# Side-chain replacements in a minibinder against a bacterial cytochrome c domain-containing protein

Target, a bacterial cytochrome c domain-containing protein: MKKNNMKYIITLVALVVLTSCGDSKKETKATTPIPKKEIKKTPLEASVARGREIYRENCVTCHMTSGKGVPGAFPPLNPSNWLTEKRTESIHAVKYGLKGPIEVNGQSYDNIMLSLGLENDEVVDVMNYTIQTWNSGDIVTLEEVEAVEK

Starting binder: SKLEKLLEEAKEIVKEGKEMKRKIKDPEESLRKGLEFLKEKTEELTYFLRAARKLKKEAERKGDKEALEEIERLHKEHAGLAREAIDIAMNP

All structures and binding changes described here were computed, not measured.

## Step 1: R53K and R83P

With R53K in binder helix 2 and R83P in helix 3, predicted binding came out weaker than for the starting design. K53 kept the salt bridge to target E122 but lost arginine's hydrogen bond to the target G117 backbone. P83 gave up contact with target M64, and the binder shifted. Proline may have strained the helix, but either replacement could have been responsible.

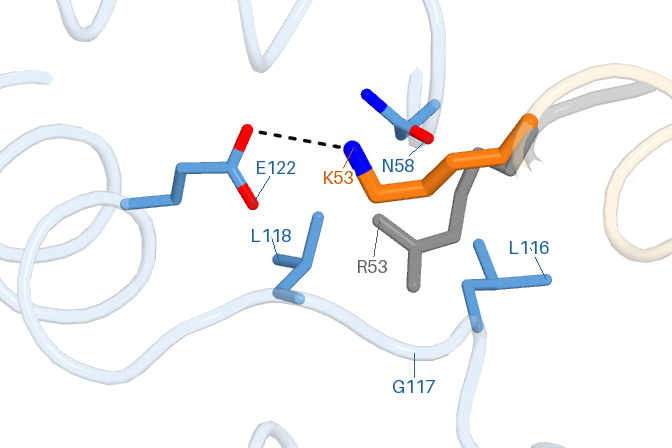
R53K with the old binder laid onto the new pose, showing the old side chain in gray, the new in orange, and target N58, L116, G117, L118 and E122 in blue. Only one of the repeated predictions is pictured each time, with dashes for its possible hydrogen bonds; the discussion ignores those that don't recur across predictions.

## Step 2: H75R

Applied to the starting binder, H75R in helix 3 was predicted to benefit binding. Both side chains rested against target E57, but arginine lost histidine's hydrogen bond to that residue's backbone and brought its positive charge near target R56. These contacts did not explain the gain. H75R was carried forward.

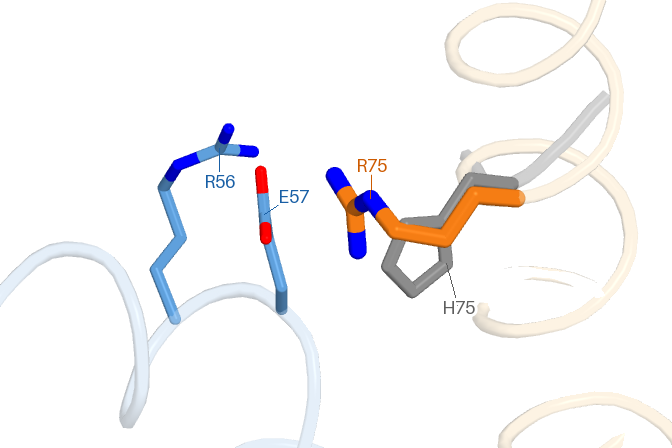
H75R beside target R56 and E57.

## Step 3: L35N

The predicted affinity of the L35N variant, set against the best design so far, came out even. In helix 2, leucine had leaned on target A73, whereas asparagine hydrogen-bonded to target N111 and the G72 backbone. Polar bonds apparently made up for the lost nonpolar contact. L35 stayed.

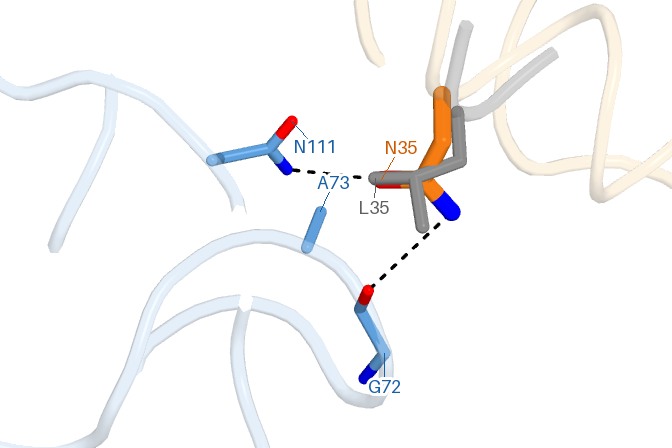
L35N with target G72, A73 and N111.

## Step 4: R53D

The R53D variant was expected to bind worse than the best design so far. R53 had lain against target N58, L116 and L118, hydrogen-bonded to the L116 and G117 backbone, and paired with E122. The short aspartate lost all this and put a negative charge near target E57 and E122, probably adding repulsion. R53 was retained.

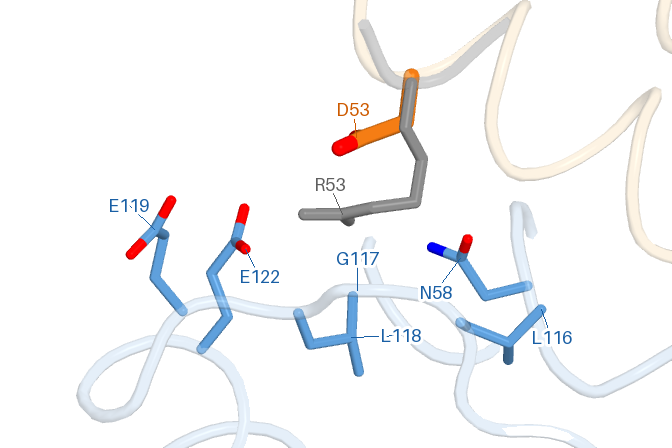
R53D with target N58, L116, G117, L118, E119 and E122.

## Step 5: K39T

For K39T in helix 2, computed binding was on par with the best design so far. Lysine's salt bridge to target D110 and contact with I112 gave way to a threonine hydrogen bond with target N111, suggesting that the bridge was replaceable. K39T was not kept.

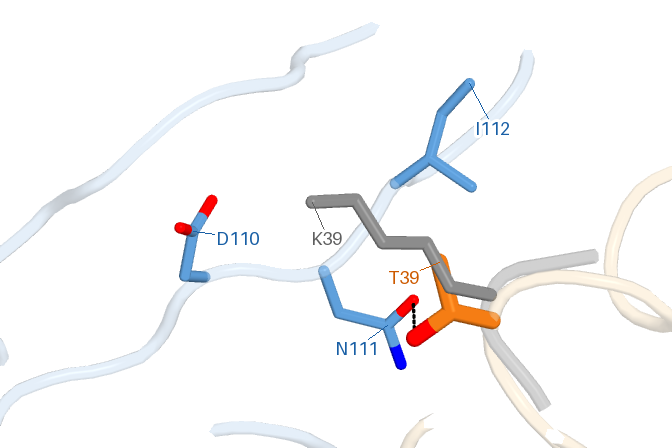
K39T near target D110, N111 and I112.

## Step 6: E43K and A79Q

Together, E43K and A79Q were a predicted winner over the best design so far. Position 43, in helix 2, lay against target L114 before and after its charge reversed. In helix 3, A79 had grazed target T61, and Q79 grazed both V60 and T61. Binder T46 also gained contact with target L116. These modest changes gave no clear explanation, and neither replacement could be credited alone. Both were carried forward.

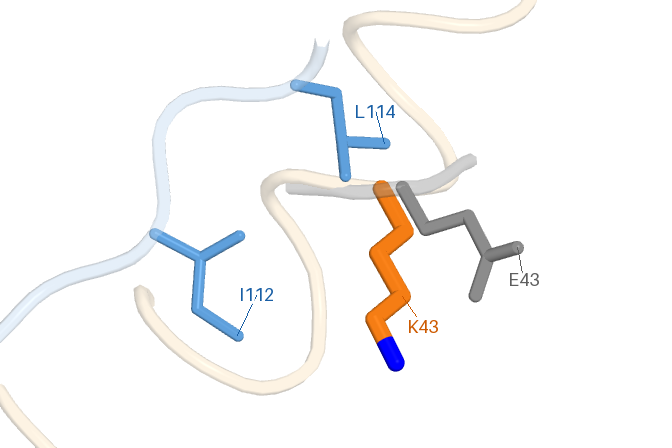
E43K with target I112 and L114.

## Step 7: K39M and T46W

With K39M and T46W in helix 2, modelled binding came out about equal to the best design so far. M39 still touched target N111 but lost lysine's bonds to D110. W46 kept threonine's contacts with target L114 and L116 and added hydrogen bonds to the L114 and S115 backbone. Gains and losses may have cancelled, and neither replacement was kept.

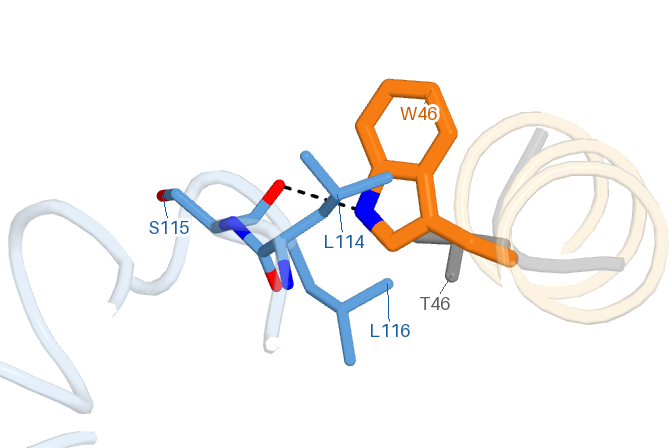
T46W alongside target L114, S115 and L116.

## Step 8: L49R and K56I

Applied to the best design so far, L49R and K56I in helix 2 were predicted to be severely detrimental to binding. L49 had sat against target L116, while R49 only brushed E57, T61 and L116. I56 lost lysine's packing and salt bridge with target E57. Giving up a nonpolar contact and a charge pair together plausibly caused the drop. Both replacements were discarded.

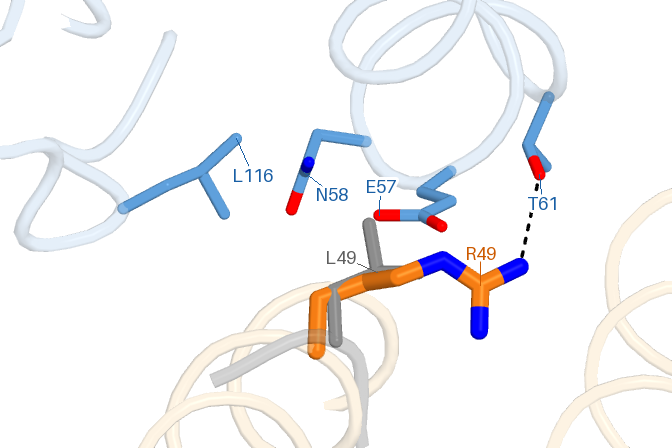
L49R with target E57, N58, T61 and L116.

## Step 9: K39Q and T46F

The computed affinity of the variant with K39Q and T46F came out even with the best design so far. Q39 kept the hydrogen bond to the target D110 backbone but lost the salt bridge. F46 reached target M113 as well as L114 and L116. As in step 7, an aromatic ring at 46 with an uncharged residue at 39 brought no net advantage, and the pair was set aside.

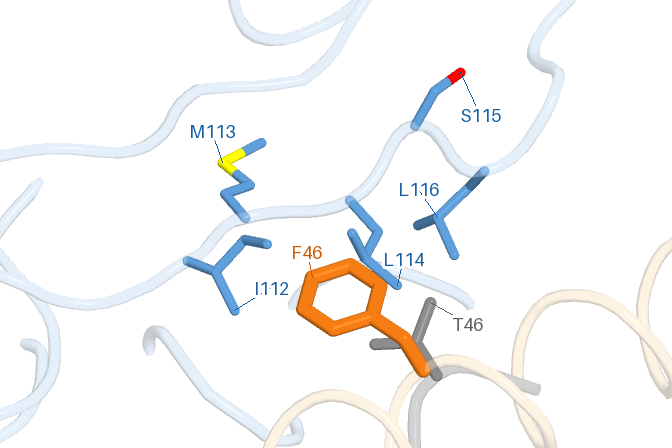
T46F with target I112, M113, L114, S115 and L116.

## Step 10: R53E and I86V

The variant with R53E and I86V was predicted to bind far worse than the best design so far. It could not be placed reliably on the target, so its contacts were unknown. Previously, R53 had paired with target E122, and I86 in helix 3 had nestled against target V70 and F74. Charge reversal was a likely cause, given step 4, though the smaller valine may have contributed. Neither was kept.

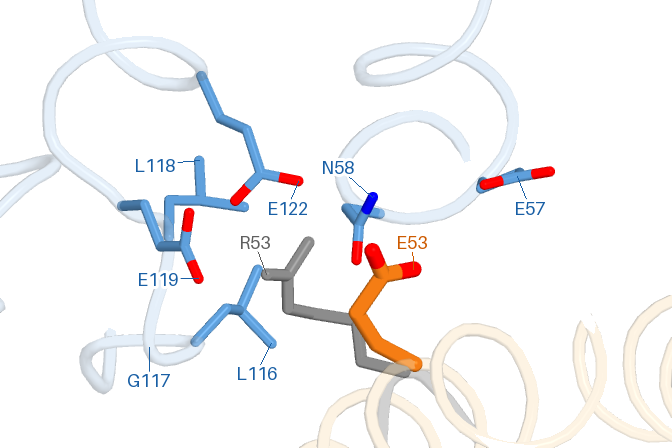
R53E laid onto the earlier design's pose, with target E57, N58, L116, G117, L118, E119 and E122.

## Step 11: L55E

For L55E in helix 2, predicted binding was on par with the best design so far. Neither side chain made lasting contact with the target, which probably explained why the added charge mattered little. L55 stayed.

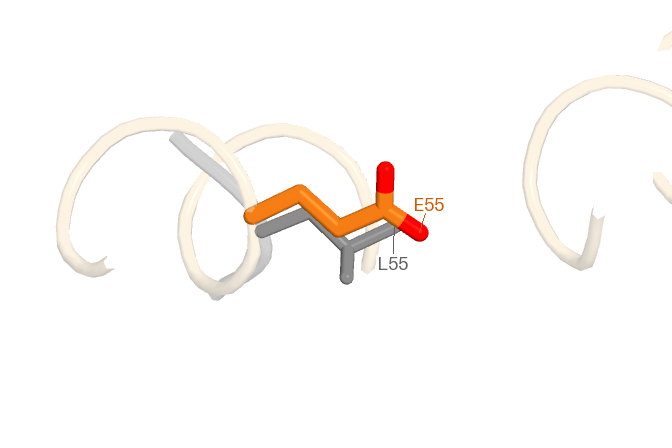
L55E, with no target residue close enough to be drawn.

## Step 12: T46Q and R75K

Together, T46Q and R75K were a predicted loser against the best design so far. Q46 exchanged contact with target L116 for M113 and hydrogen-bonded to the I112 and L114 backbone. K75 only skimmed target E57 and lacked the hydrogen bond that R75 by then made to the target R56 backbone. Binder E72 also lost its salt bridge to target R56. The losses may have outweighed glutamine's new bonds, and both replacements were dropped.

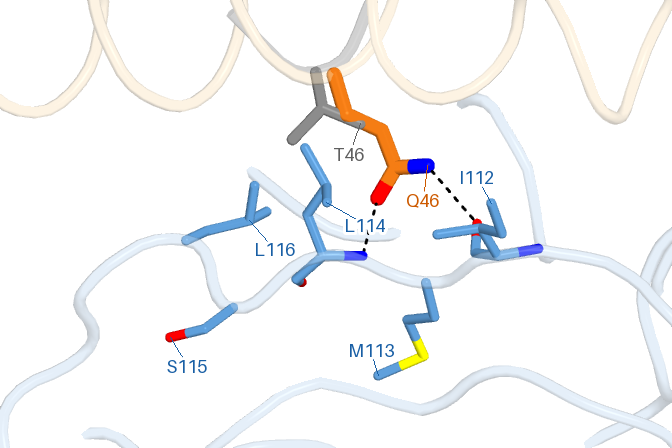
T46Q with target I112, M113, L114, S115 and L116.

## Step 13: R50T

With R50T in helix 2, predicted binding came out about equal to the best design so far. Arginine had hydrogen-bonded to the target S115 backbone and rested on L116, while threonine hardly reached L116. Arginine therefore seemed to contribute little overall. R50T was not adopted.

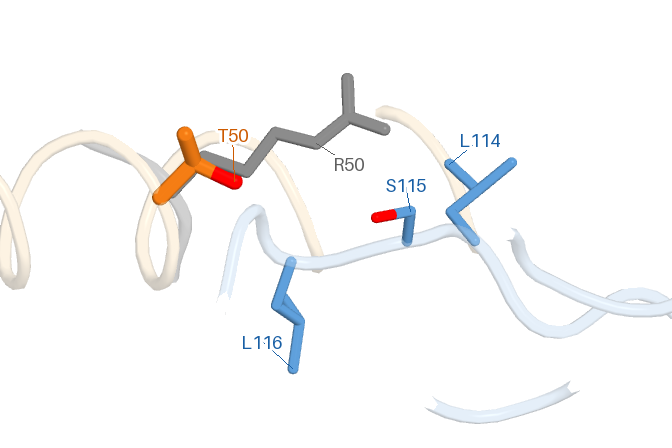
R50T near target L114, S115 and L116.

## Step 14: R75K

Applied alone to the best design so far, R75K was predicted to be detrimental to binding. Lysine formed a salt bridge with target E57 but lost arginine's packing there and its hydrogen bond to the target R56 backbone. Arginine's broad, flat tip may have mattered more than charge alone. R75 remained.

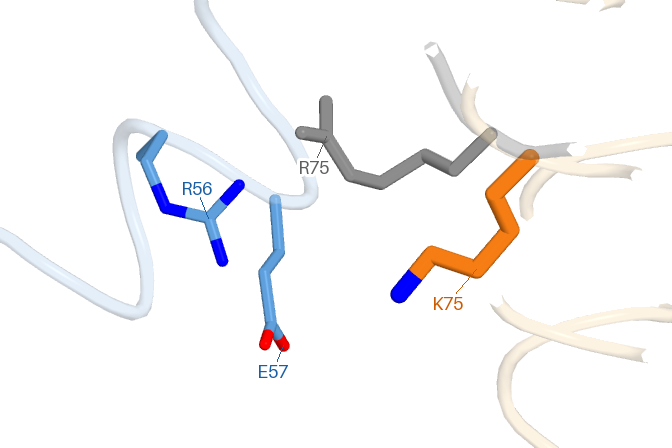
R75K beside target R56 and E57.

## Step 15: R50I

The predicted affinity of the R50I variant, set against the best design so far, came out ahead. Isoleucine lost the hydrogen bond to the target S115 backbone but, unlike threonine, stayed firmly against L116. A nonpolar side chain of sufficient size probably suited that leucine best. Contacts also changed elsewhere: binder L38 and T42 met target A73 and F74, respectively, while binder T46 and L49 left target L116. R50I was carried forward.

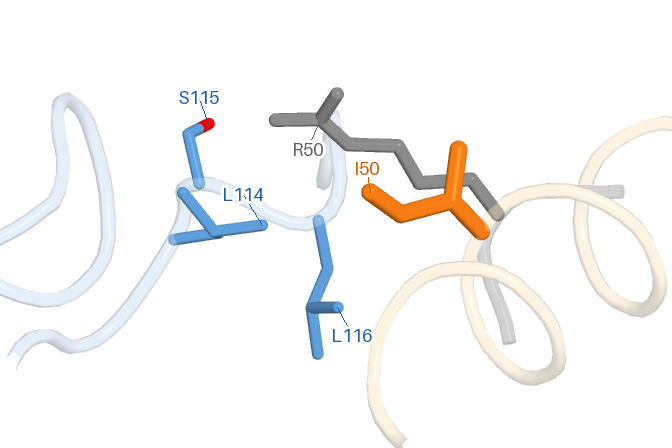
R50I near target L114, S115 and L116.

## Step 16: L35H

The L35H variant was expected to bind worse than the best design so far. Leucine had fitted against target G72 and A73, whereas histidine only brushed P71 and G72. The ring seemingly offered neither leucine's fit nor the hydrogen bonds that asparagine made in step 3. L35 was retained.

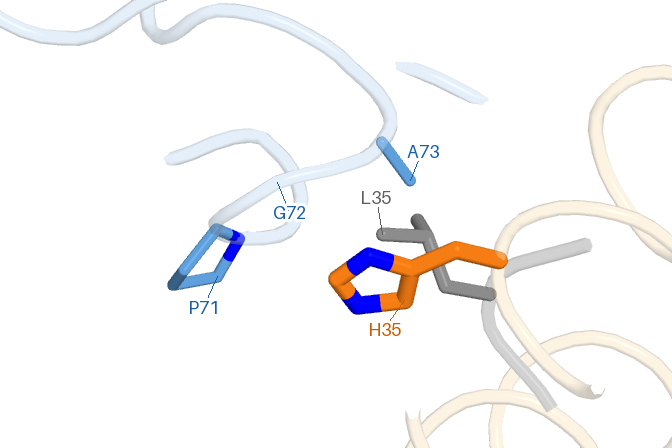
L35H with target P71, G72 and A73.

## Step 17: L35K and R75Y

For the variant with L35K and R75Y, modelled binding was weaker than for the best design so far. K35 kept contact with target G72 but lost A73. Y75 preserved arginine's hydrogen bond to the target R56 backbone and its contact with E57. Looser packing around target A73 and F74 may have been the cause, but neither replacement was tested alone. Neither was kept.

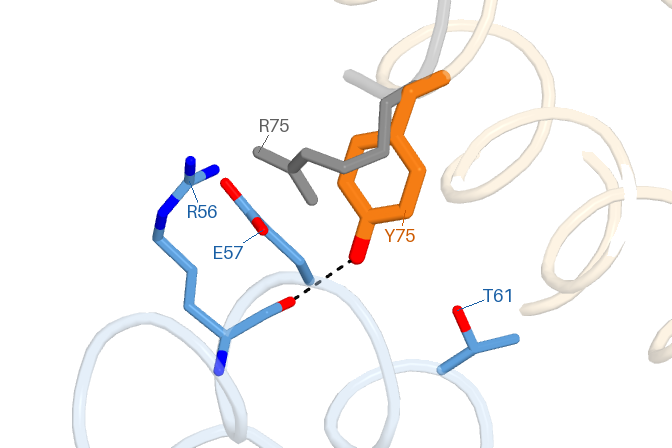
R75Y with target R56, E57 and T61.

## The resulting design

The best design overall carried E43K, R50I, H75R and A79Q. It was predicted to bind far better than the starting binder, through a confidently modelled interface.

Final binder: SKLEKLLEEAKEIVKEGKEMKRKIKDPEESLRKGLEFLKEKTKELTYFLIAARKLKKEAERKGDKEALEEIERLRKEHQGLAREAIDIAMNP

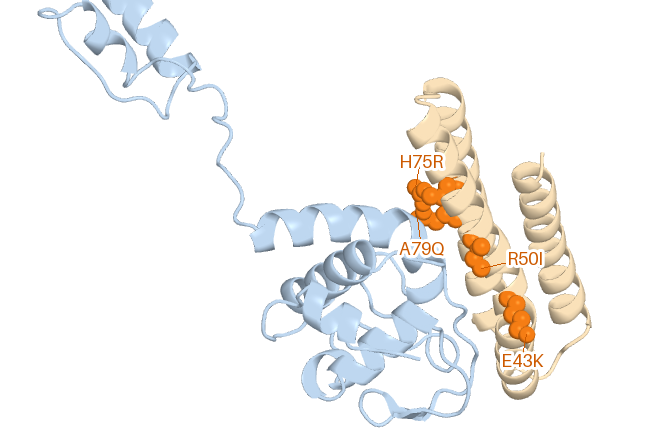
The final complex, with the target in pale blue, the binder in pale orange, and side chains that differ from the start as orange spheres.

## What this target wants from a binder

The predictions favored arginine at binder position 53, reaching target E122 and the L116 and G117 backbone, and at 75, lying against target R56 and E57. Binder K56 and K57 added salt bridges to target E57 and E122, respectively. Binder K43 and Q79 were favored as a pair.

Nonpolar side chains carried much of the remaining interface: isoleucine at 50 against target L116, leucine at 49 against target T61, isoleucine at 86 against target M64, V70 and F74, and leucine at 35 against target G72 and A73, where a hydrogen-bonding asparagine did about as well. Binder positions 39 and 55 tolerated change, and aromatic rings at 46 were neutral in the pairs tested.

The predictions argued against an acidic residue at binder position 53, lysine at 75 and histidine at 35. They also disfavored R53K with R83P, L35K with R75Y, and especially L49R with K56I, without showing which member of each pair was responsible.